A protein surface rich in lysines, with small polar residues and patches of hydrocarbon between them, asks a binder to accommodate charge, hydrogen bonding and nonpolar packing side by side. Large ribosomal subunit protein uL24 from Syntrophobacter fumaroxidans posed this problem for an antibody Fv. All structures and binding effects described here were predicted by computation, and none was measured.

Target sequence: MKGQKSYRIKKNDTVMVVTGKDKGKSGKVLRVIYKKDRAIVEKLNMIKRHMKPSQQNRQGGILEKESPIHISNLMLICAKCTDPTRVGYKVLDDNKKVRFCKKCNEVID

Starting heavy and light chains: VH: QVQLVESGGGVVRPGRSLRLSCAASGFTFSDYAMNWVRQAPGKGLEWVAYINDASILIYYRDSVKGRFTISRDDSKNTLYLQMNSLRTEDTAVYYCARDKLIQISESDYHRYMDVWGLGTTVTVSS VL: DIVMTQSPLSLSVTPGEPASISCRSSQSLLASDGYNYLDWYLQKPGHSPQLLIYLASRRFSGVPDRFSGSGSGTEYTLKISRVEAEDVGVYYCMQSHIMPRTFGQGTKLEIK

In silico complex, binder last:
Amino acid sequence: MKGQKSYRIKKNDTVMVVTGKDKGKSGKVLRVIYKKDRAIVEKLNMIKRHMKPSQQNRQGGILEKESPIHISNLMLICAKCTDPTRVGYKVLDDNKKVRFCKKCNEVID
Amino acid sequence: QVQLVESGGGVVRPGRSLRLSCAASGFTFSDYAMNWVRQAPGKGLEWVAYINDASILIYYRDSVKGRFTISRDDSKNTLYLQMNSLRTEDTAVYYCARDKLIQISESDYHRYMDVWGLGTTVTVSS
Amino acid sequence: DIVMTQSPLSLSVTPGEPASISCRSSQSLLASDGYNYLDWYLQKPGHSPQLLIYLASRRFSGVPDRFSGSGSGTEYTLKISRVEAEDVGVYYCMQSHIMPRTFGQGTKLEIK
């Protein structure tokens, strides 16, 4: 189960946060940090950073950006049934492993 | 205290446009998915459109795809339905309805429409 | 789309007597999590709809216990054990399993 967490959530999935300040809110996965079992989710887990002036940002200031969220705190939202769902896996005839929605049994990939 | 109020209905000719609004109060609007549901005179309920809390998942009934656009402005606590190319069969009372997410087990969730507005009437006639 | 079919479409009941409304879906609403994603709504005359039953059998907050729901898969029933005058209106089943959400045609309940 723990080894499946990185595979369970992929870039461009819609996910829901299940704990913390953003509990119940949904967002799009922008990227997955596999080494740390975390994902960057658009507009969720926002933090403020003090940015010094640079060539790219001459004014500096306070910027908001998404901080990584551990994948154990995310549930996939199935596009077919619109609900947070558990993810199952099956191996196709060509040995390709795919995810499926345990609620409606539709292939997610 | 929790309240939804629709507005923007009226009488229009076929081919014209209307924009419906649904003002939300008494709850944190941005935490909820929302629906539009309509009811033609003397007819049953018909689901029209859905938008999730983040505006990422958006669905329409087939008969309105390409003509209607659901949207939301969370800073104004308002849900919208832009209705273009209106037809006589779009004549109905239009309700907005809040989608509440509930946890039914440790890992299972359900959504239901727990709060409905009073409706706004759209009449499309020549 | 999942087609929802209600029967009867109209029902006339003597006060204090039971009523039963059936709802059939064109495909199963029983999900792999073991729940049936079928909700019941009531629209009283001149009012917007209100939720009565969710997940086939669970009463929404404030709904009297004379309302009960049952069924699984493709067949569902709403029962009113003793009909009261305030129960008049149109009853709708709705599937919430797969988008698009779809309602039955409605069952009008009247008092004899």
């Amino acid at each position: 189960m723990k080894g499946q967490k990185s595979y369970r959530i992929k870039k461009n999935d819609t996910v829901m946060v299940v704990t913390g300040k953003d509990k119940g809110k949904s967002g799009k996965v922008l990227r997955v940090i596999y080494k740390k079992d975390r994902a960057i989710v658009e507009k969720l887990n926002m933090i403020k950073r003090h940015m010094k002036p640079s060539q790219q940002n001459r004014q500096g200031g306070i910027l908001e950006k998404e901080s990584p969220i551990h994948i154990s705190n995310l549930m996939l939202i199935c596009a077919k049934c619109t609900d947070p769902t558990r993810v199952g896996y099956k191996v196709l005839d060509d040995n390709k492993k795919v995810r499926f929605c345990k609620k409606c049994n539709e292939v997610i990939d | 205290q929790v309240q939804l109020v629709e507005s923007g209905g009226g009488v229009v000719r076929p081919g014209r446009s209307l924009r419906l609004s649904c003002a939300a109060s008494g709850f944190t609007f941005s935490d909820y998915a929302m629906n539009w549901v309509r009811q033609a005179p003397g007819k049953g309920l018909e689901w029209v459109a859905y938008i999730n809390d983040a505006s990422i998942l958006i669905y329409y009934r087939d008969s309105v795809k390409g003509r209607f656009t659901i949207s939301r402005d969370d800073s104004k606590n308002t849900l919208y339905l832009q209705m273009n190319s209106l037809r006589t069969e779009d004549t109905a009372v239009y309700y907005c309805a809040r989608d509440k997410l509930i946890q039914i087990s440790e890992s299972d969730y359900h959504r239901y429409m727990d709060v409905w507005g009073l409706g706004t009437t759209v009449t499309v006639s020549s | 789309d999942i087609v929802m079919t209600q029967s009867p479409l109209s029902l006339s009941v003597t006060p204090g007597e039971p009523a039963s409304i059936s709802c059939r879906s064109s495909q199963s609403l029983l999900a792999s999590d073991g729940y049936n994603y079928l909700d019941w709504y009531l629209q009283k005359p001149g009012h917007s709809p209100q939720l009565l039953i969710y997940l086939a059998s669970r009463r929404f907050s404030g709904v009297p216990d004379r309302f009960s729901g049952s069924g699984s898969g493709t067949e569902y029933t709403l029962k009113i054990s003793r009909v009261e005058a305030e129960d008049v209106g149109v009853y709708y089943c709705m599937q919430s399993h797969i988008m698009p959400r779809t309602f039955g045609q409605g069952t009008k309940l009247e008092i004899k």

Residues are numbered sequentially along each chain, not by an antibody convention. Each candidate added one mutation to the best design so far and was compared with it.

The first candidate put threonine in place of heavy Asp53, a CDR-H2 residue that hydrogen-bonded to both the backbone and side chain of target Ser26. It came out behind in the prediction. Threonine kept only the side-chain bond, and heavy Asn52 also lost hold of that serine, suggesting that a hydroxyl could not sustain the network around the carboxylate.

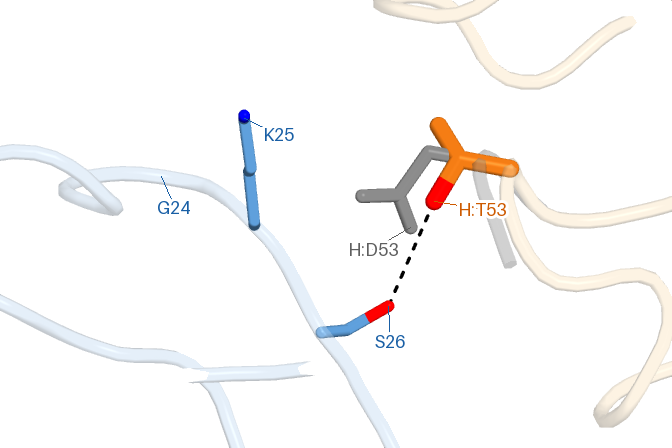
Threonine (orange) in place of heavy Asp53 (gray), with target Gly24, Lys25 and Ser26 (blue). Dashes in these pictures mark polar contacts in a single prediction; the text counts only contacts that most of the models share.

In CDR-L3, glutamine was tried in place of light Ile98, which rested against target Cys104. The mutation was predicted to be neutral and was not kept. Glutamine only grazed target Cys81 and Cys104, but a new backbone bond between light Asp33 and target Lys102 may have helped compensate.

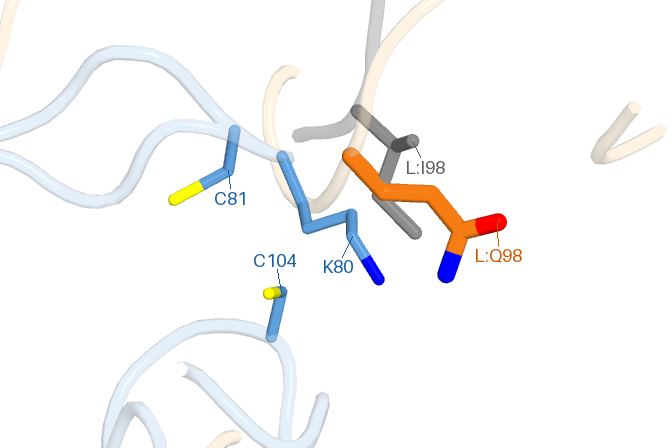
Glutamine in place of light Ile98, with target Lys80, Cys81 and Cys104.

Threonine in place of heavy Ile56 altered a CDR-H2 side chain lying across the target's strands at Thr14, Gly27 and Lys28. The modelled interaction got weaker. Threonine touched and hydrogen-bonded to Thr14 but left the other two, so broad nonpolar coverage probably mattered more than an added polar bond.

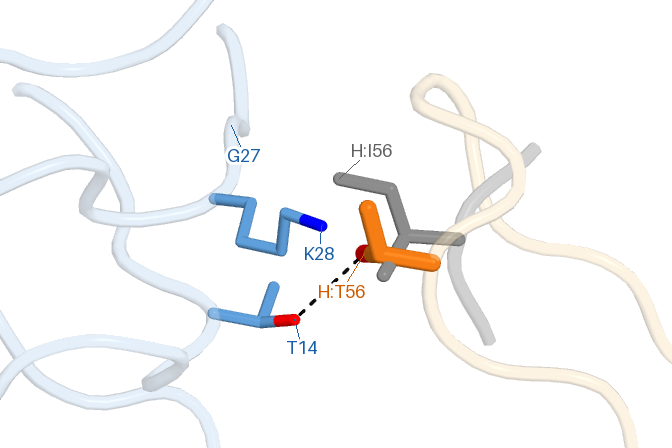
Threonine in place of heavy Ile56, with target Thr14, Gly27 and Lys28.

Next came leucine in place of heavy Tyr50, a CDR-H2 contact with target Thr82. The score was about level, and tyrosine stayed. Leucine still leaned on Thr82, which apparently did not require an aromatic partner.

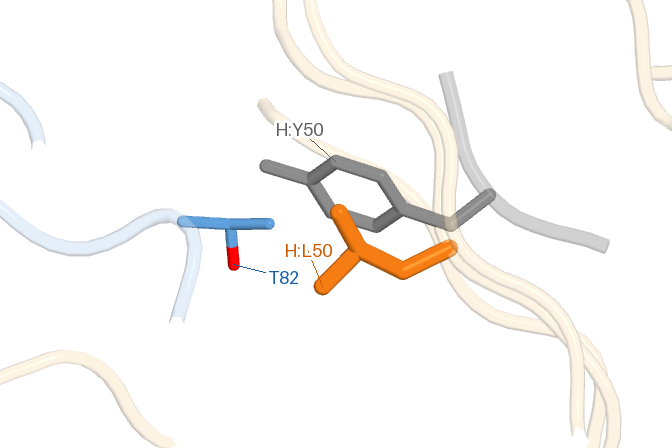
Leucine in place of heavy Tyr50, with target Thr82.

Phenylalanine in place of light His97 changed the CDR-L3 ring lying against target Lys103 and Cys104. A slight predicted gain made this the best design so far. Phenylalanine kept both partners, while light Ile98 gained contact with target Lys80 and Cys81, and light Arg101 hydrogen-bonded to target Thr82. The less polar ring may have better suited the cysteine and the lysine's hydrocarbon stem.

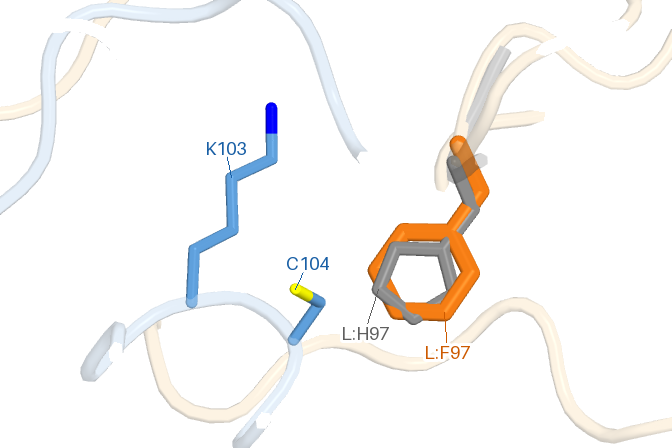
Phenylalanine in place of light His97, with target Lys103 and Cys104.

Methionine was then placed in CDR-H2, in place of heavy Ala54, which only brushed target Ser26. The predicted loss was large. The antibody could not be positioned reliably, so no contacts explain the result, though a long side chain may simply have lacked room.

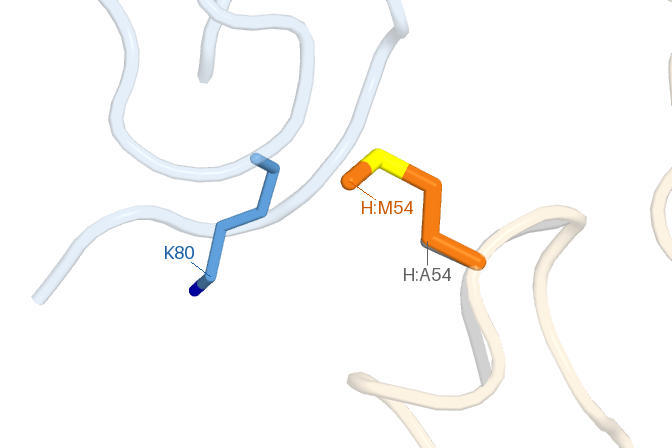
Methionine in place of heavy Ala54, with target Lys80 and the previous binder superimposed on the new pose.

In CDR-H3, histidine went in place of heavy Arg111, which at this stage formed a salt bridge with target Asp83. This candidate was inferior by the score. Histidine touched and hydrogen-bonded to the aspartate, but the salt bridge was gone. A short, mostly uncharged side chain was probably a poorer match for the carboxylate.

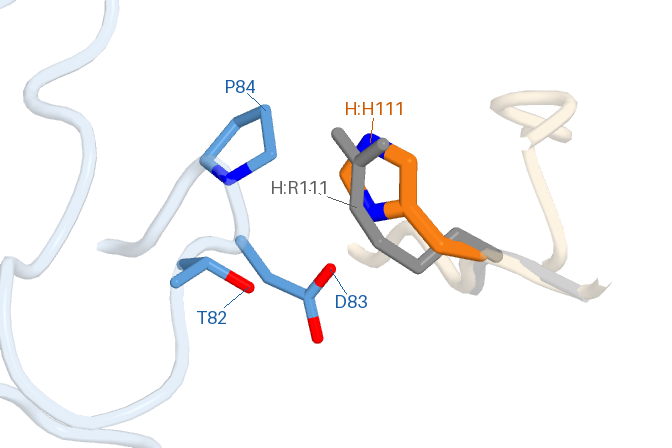
Histidine in place of heavy Arg111, with target Thr82, Asp83 and Pro84.

Lysine in place of heavy Arg111 changed the same partner of target Asp83. It came out ahead in the prediction and was carried forward. Lysine preserved the salt bridge and added hydrogen bonds to the backbone and side chain of target Thr82. Both replacements lost the bond from light Arg101 to that threonine, so their difference more likely lay in a positive charge placed to serve both target residues.

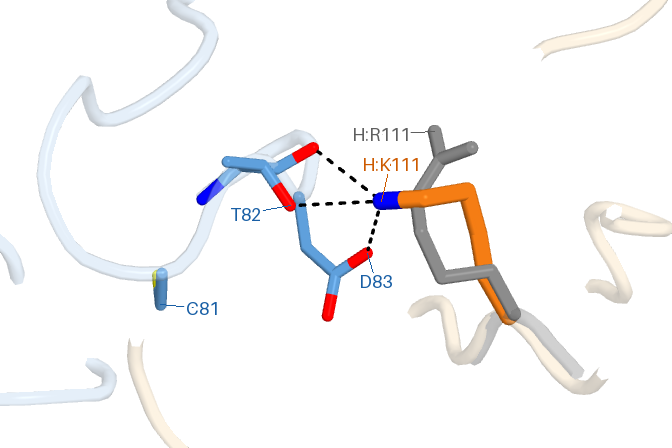
Lysine in place of heavy Arg111, with target Cys81, Thr82 and Asp83.

Another candidate had tyrosine in place of heavy Asp31, a CDR-H1 residue that scarcely reached target Lys25. The prediction hardly moved, and aspartate was retained. The ring settled against Lys25, but lost light-chain contacts with target Lys80 and Lys103 may have cancelled any benefit.

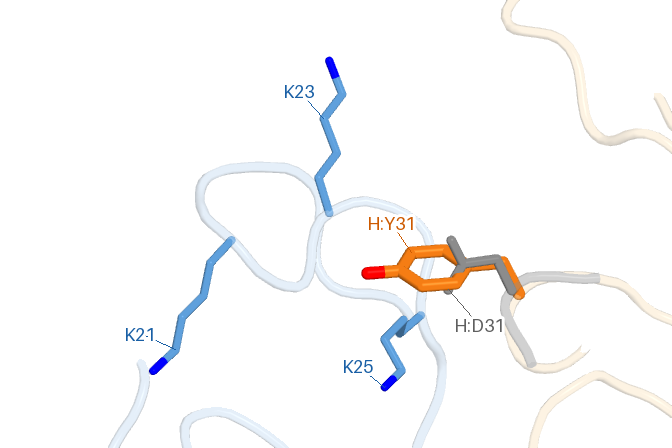
Tyrosine in place of heavy Asp31, with target Lys21, Lys23 and Lys25.

Threonine was tried in place of light Ile98, which now lay against target Lys80. It was predicted to be deleterious. Threonine hydrogen-bonded to that lysine's backbone, while light Met99 lost its own backbone bond there. The new bond apparently did not repay the loss of packing and backbone pairing.

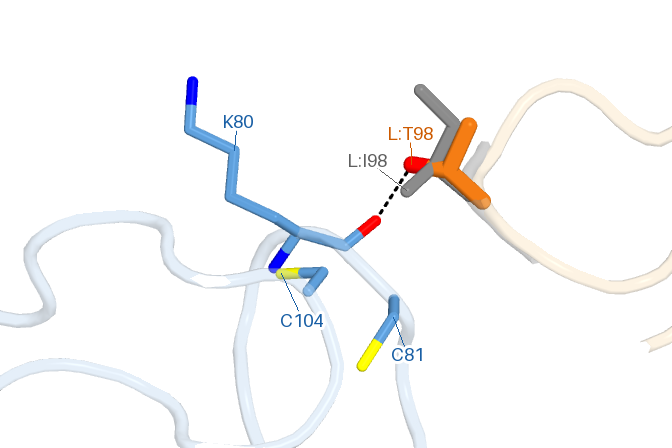
Threonine in place of light Ile98, with target Lys80, Cys81 and Cys104.

Serine in place of heavy Tyr50 removed the ring beside target Thr82. There was no clear predicted change, and the mutation was set aside. Serine made no lasting target contact, which, together with the leucine result, suggested that this position contributed little.

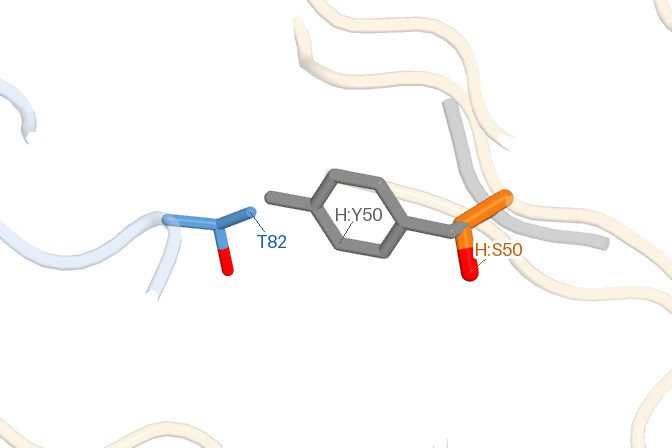
Serine in place of heavy Tyr50, with target Thr82.

Alanine in place of light Met99 shortened a CDR-L3 residue that paired backbones with target Lys80 and laid its side chain on target Thr82. The result was a predicted loss. The backbone bond survived but the packing did not, pointing to a role for the side chain, although light Ser32 also lost hydrogen bonds.

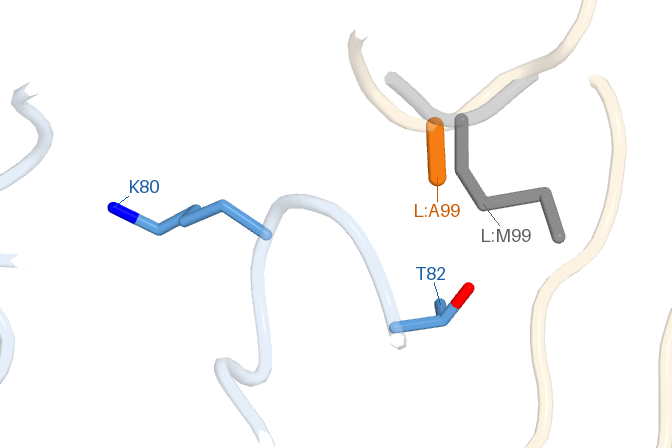
Alanine in place of light Met99, with target Lys80 and Thr82.

Methionine went in place of heavy Leu101, which sat in CDR-H3 against target Met16 and Pro84. The modelled interaction weakened. Both contacts persisted, so local packing offered no clear explanation. The salt bridge from heavy Asp108 to target Arg86 disappeared, perhaps reflecting a shift in the loop.

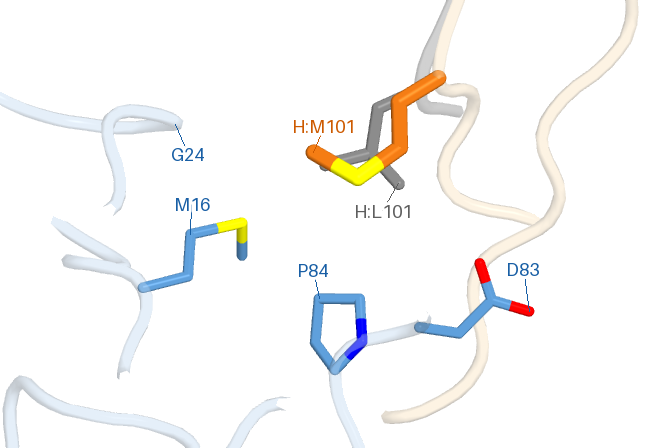
Methionine in place of heavy Leu101, with target Met16, Gly24, Asp83 and Pro84.

In CDR-L1, glycine was put in place of light Ser32, which hydrogen-bonded to target Asn105 and to the backbones of target Lys102 and Lys103. This candidate was slightly superior by the score and was kept. Only the backbone bond to Lys103 remained, so the contacts did not account for the gain. Glycine may have let the loop adopt a less strained shape.

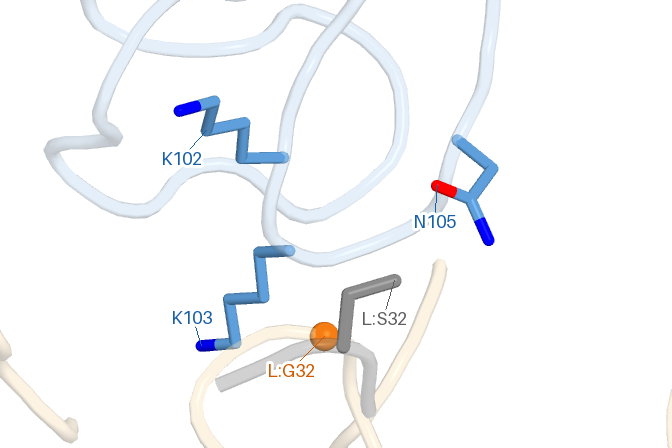
Glycine in place of light Ser32, with target Lys102, Lys103 and Asn105.

Histidine in place of light Met99 revisited the contact with target Lys80 and Thr82. It fell behind in the prediction. Histidine kept both interactions and added a hydrogen bond to Thr82, but light Phe97 and Ile98 lost their packing against target Lys103 and Lys80, respectively. The rigid ring may have unsettled neighbors that flexible methionine accommodated.

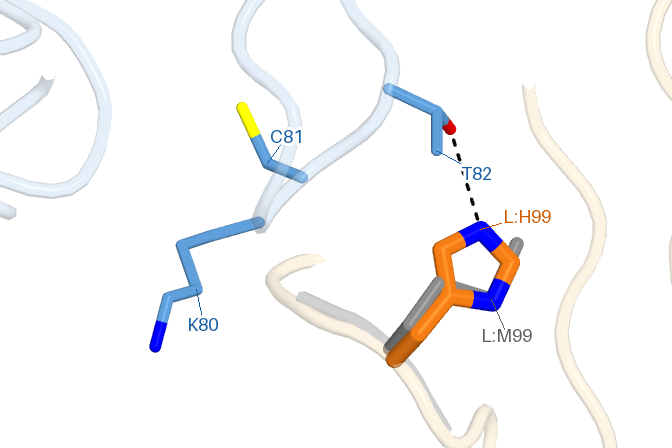
Histidine in place of light Met99, with target Lys80, Cys81 and Thr82.

The best design overall combined phenylalanine in place of light His97, lysine in place of heavy Arg111 and glycine in place of light Ser32. It came out far ahead of the start in the prediction, with a confidently modelled interface.

Final heavy and light chains: VH: QVQLVESGGGVVRPGRSLRLSCAASGFTFSDYAMNWVRQAPGKGLEWVAYINDASILIYYRDSVKGRFTISRDDSKNTLYLQMNSLRTEDTAVYYCARDKLIQISESDYHKYMDVWGLGTTVTVSS VL: DIVMTQSPLSLSVTPGEPASISCRSSQSLLAGDGYNYLDWYLQKPGHSPQLLIYLASRRFSGVPDRFSGSGSGTEYTLKISRVEAEDVGVYYCMQSFIMPRTFGQGTKLEIK

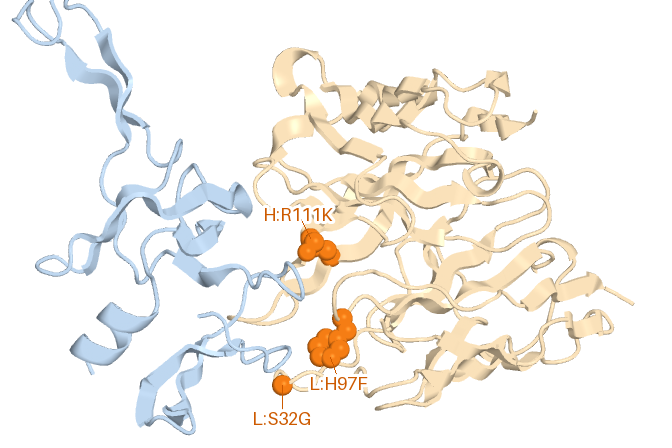
The final complex, with the target pale blue, the binder pale orange and the mutated side chains as orange spheres.

Taken together, the predictions favored a binder that engaged the target's strands and loops at once. On the strands, they preferred a carboxylate at heavy 53 for target Ser26 and branched hydrocarbons at heavy 56 and 101 for target Thr14 and Met16. Facing target Thr82 and Asp83, they preferred a positive charge at heavy 111, especially lysine. The light chain did best with a nonpolar ring at 97, isoleucine at 98 (though glutamine was neutral earlier), methionine at 99 and, narrowly, glycine at 32. Heavy Tyr59, Asp108 and Tyr109 also supported the modelled interface but were never varied, while heavy 31 and 50 tolerated the changes tried.

The predictions disfavored methionine at heavy 101 and especially at heavy 54, threonine at heavy 53, heavy 56 or light 98, histidine at heavy 111, and alanine or histidine at light 99. They generally did not reward a new hydrogen bond that came at the cost of nonpolar packing nearby.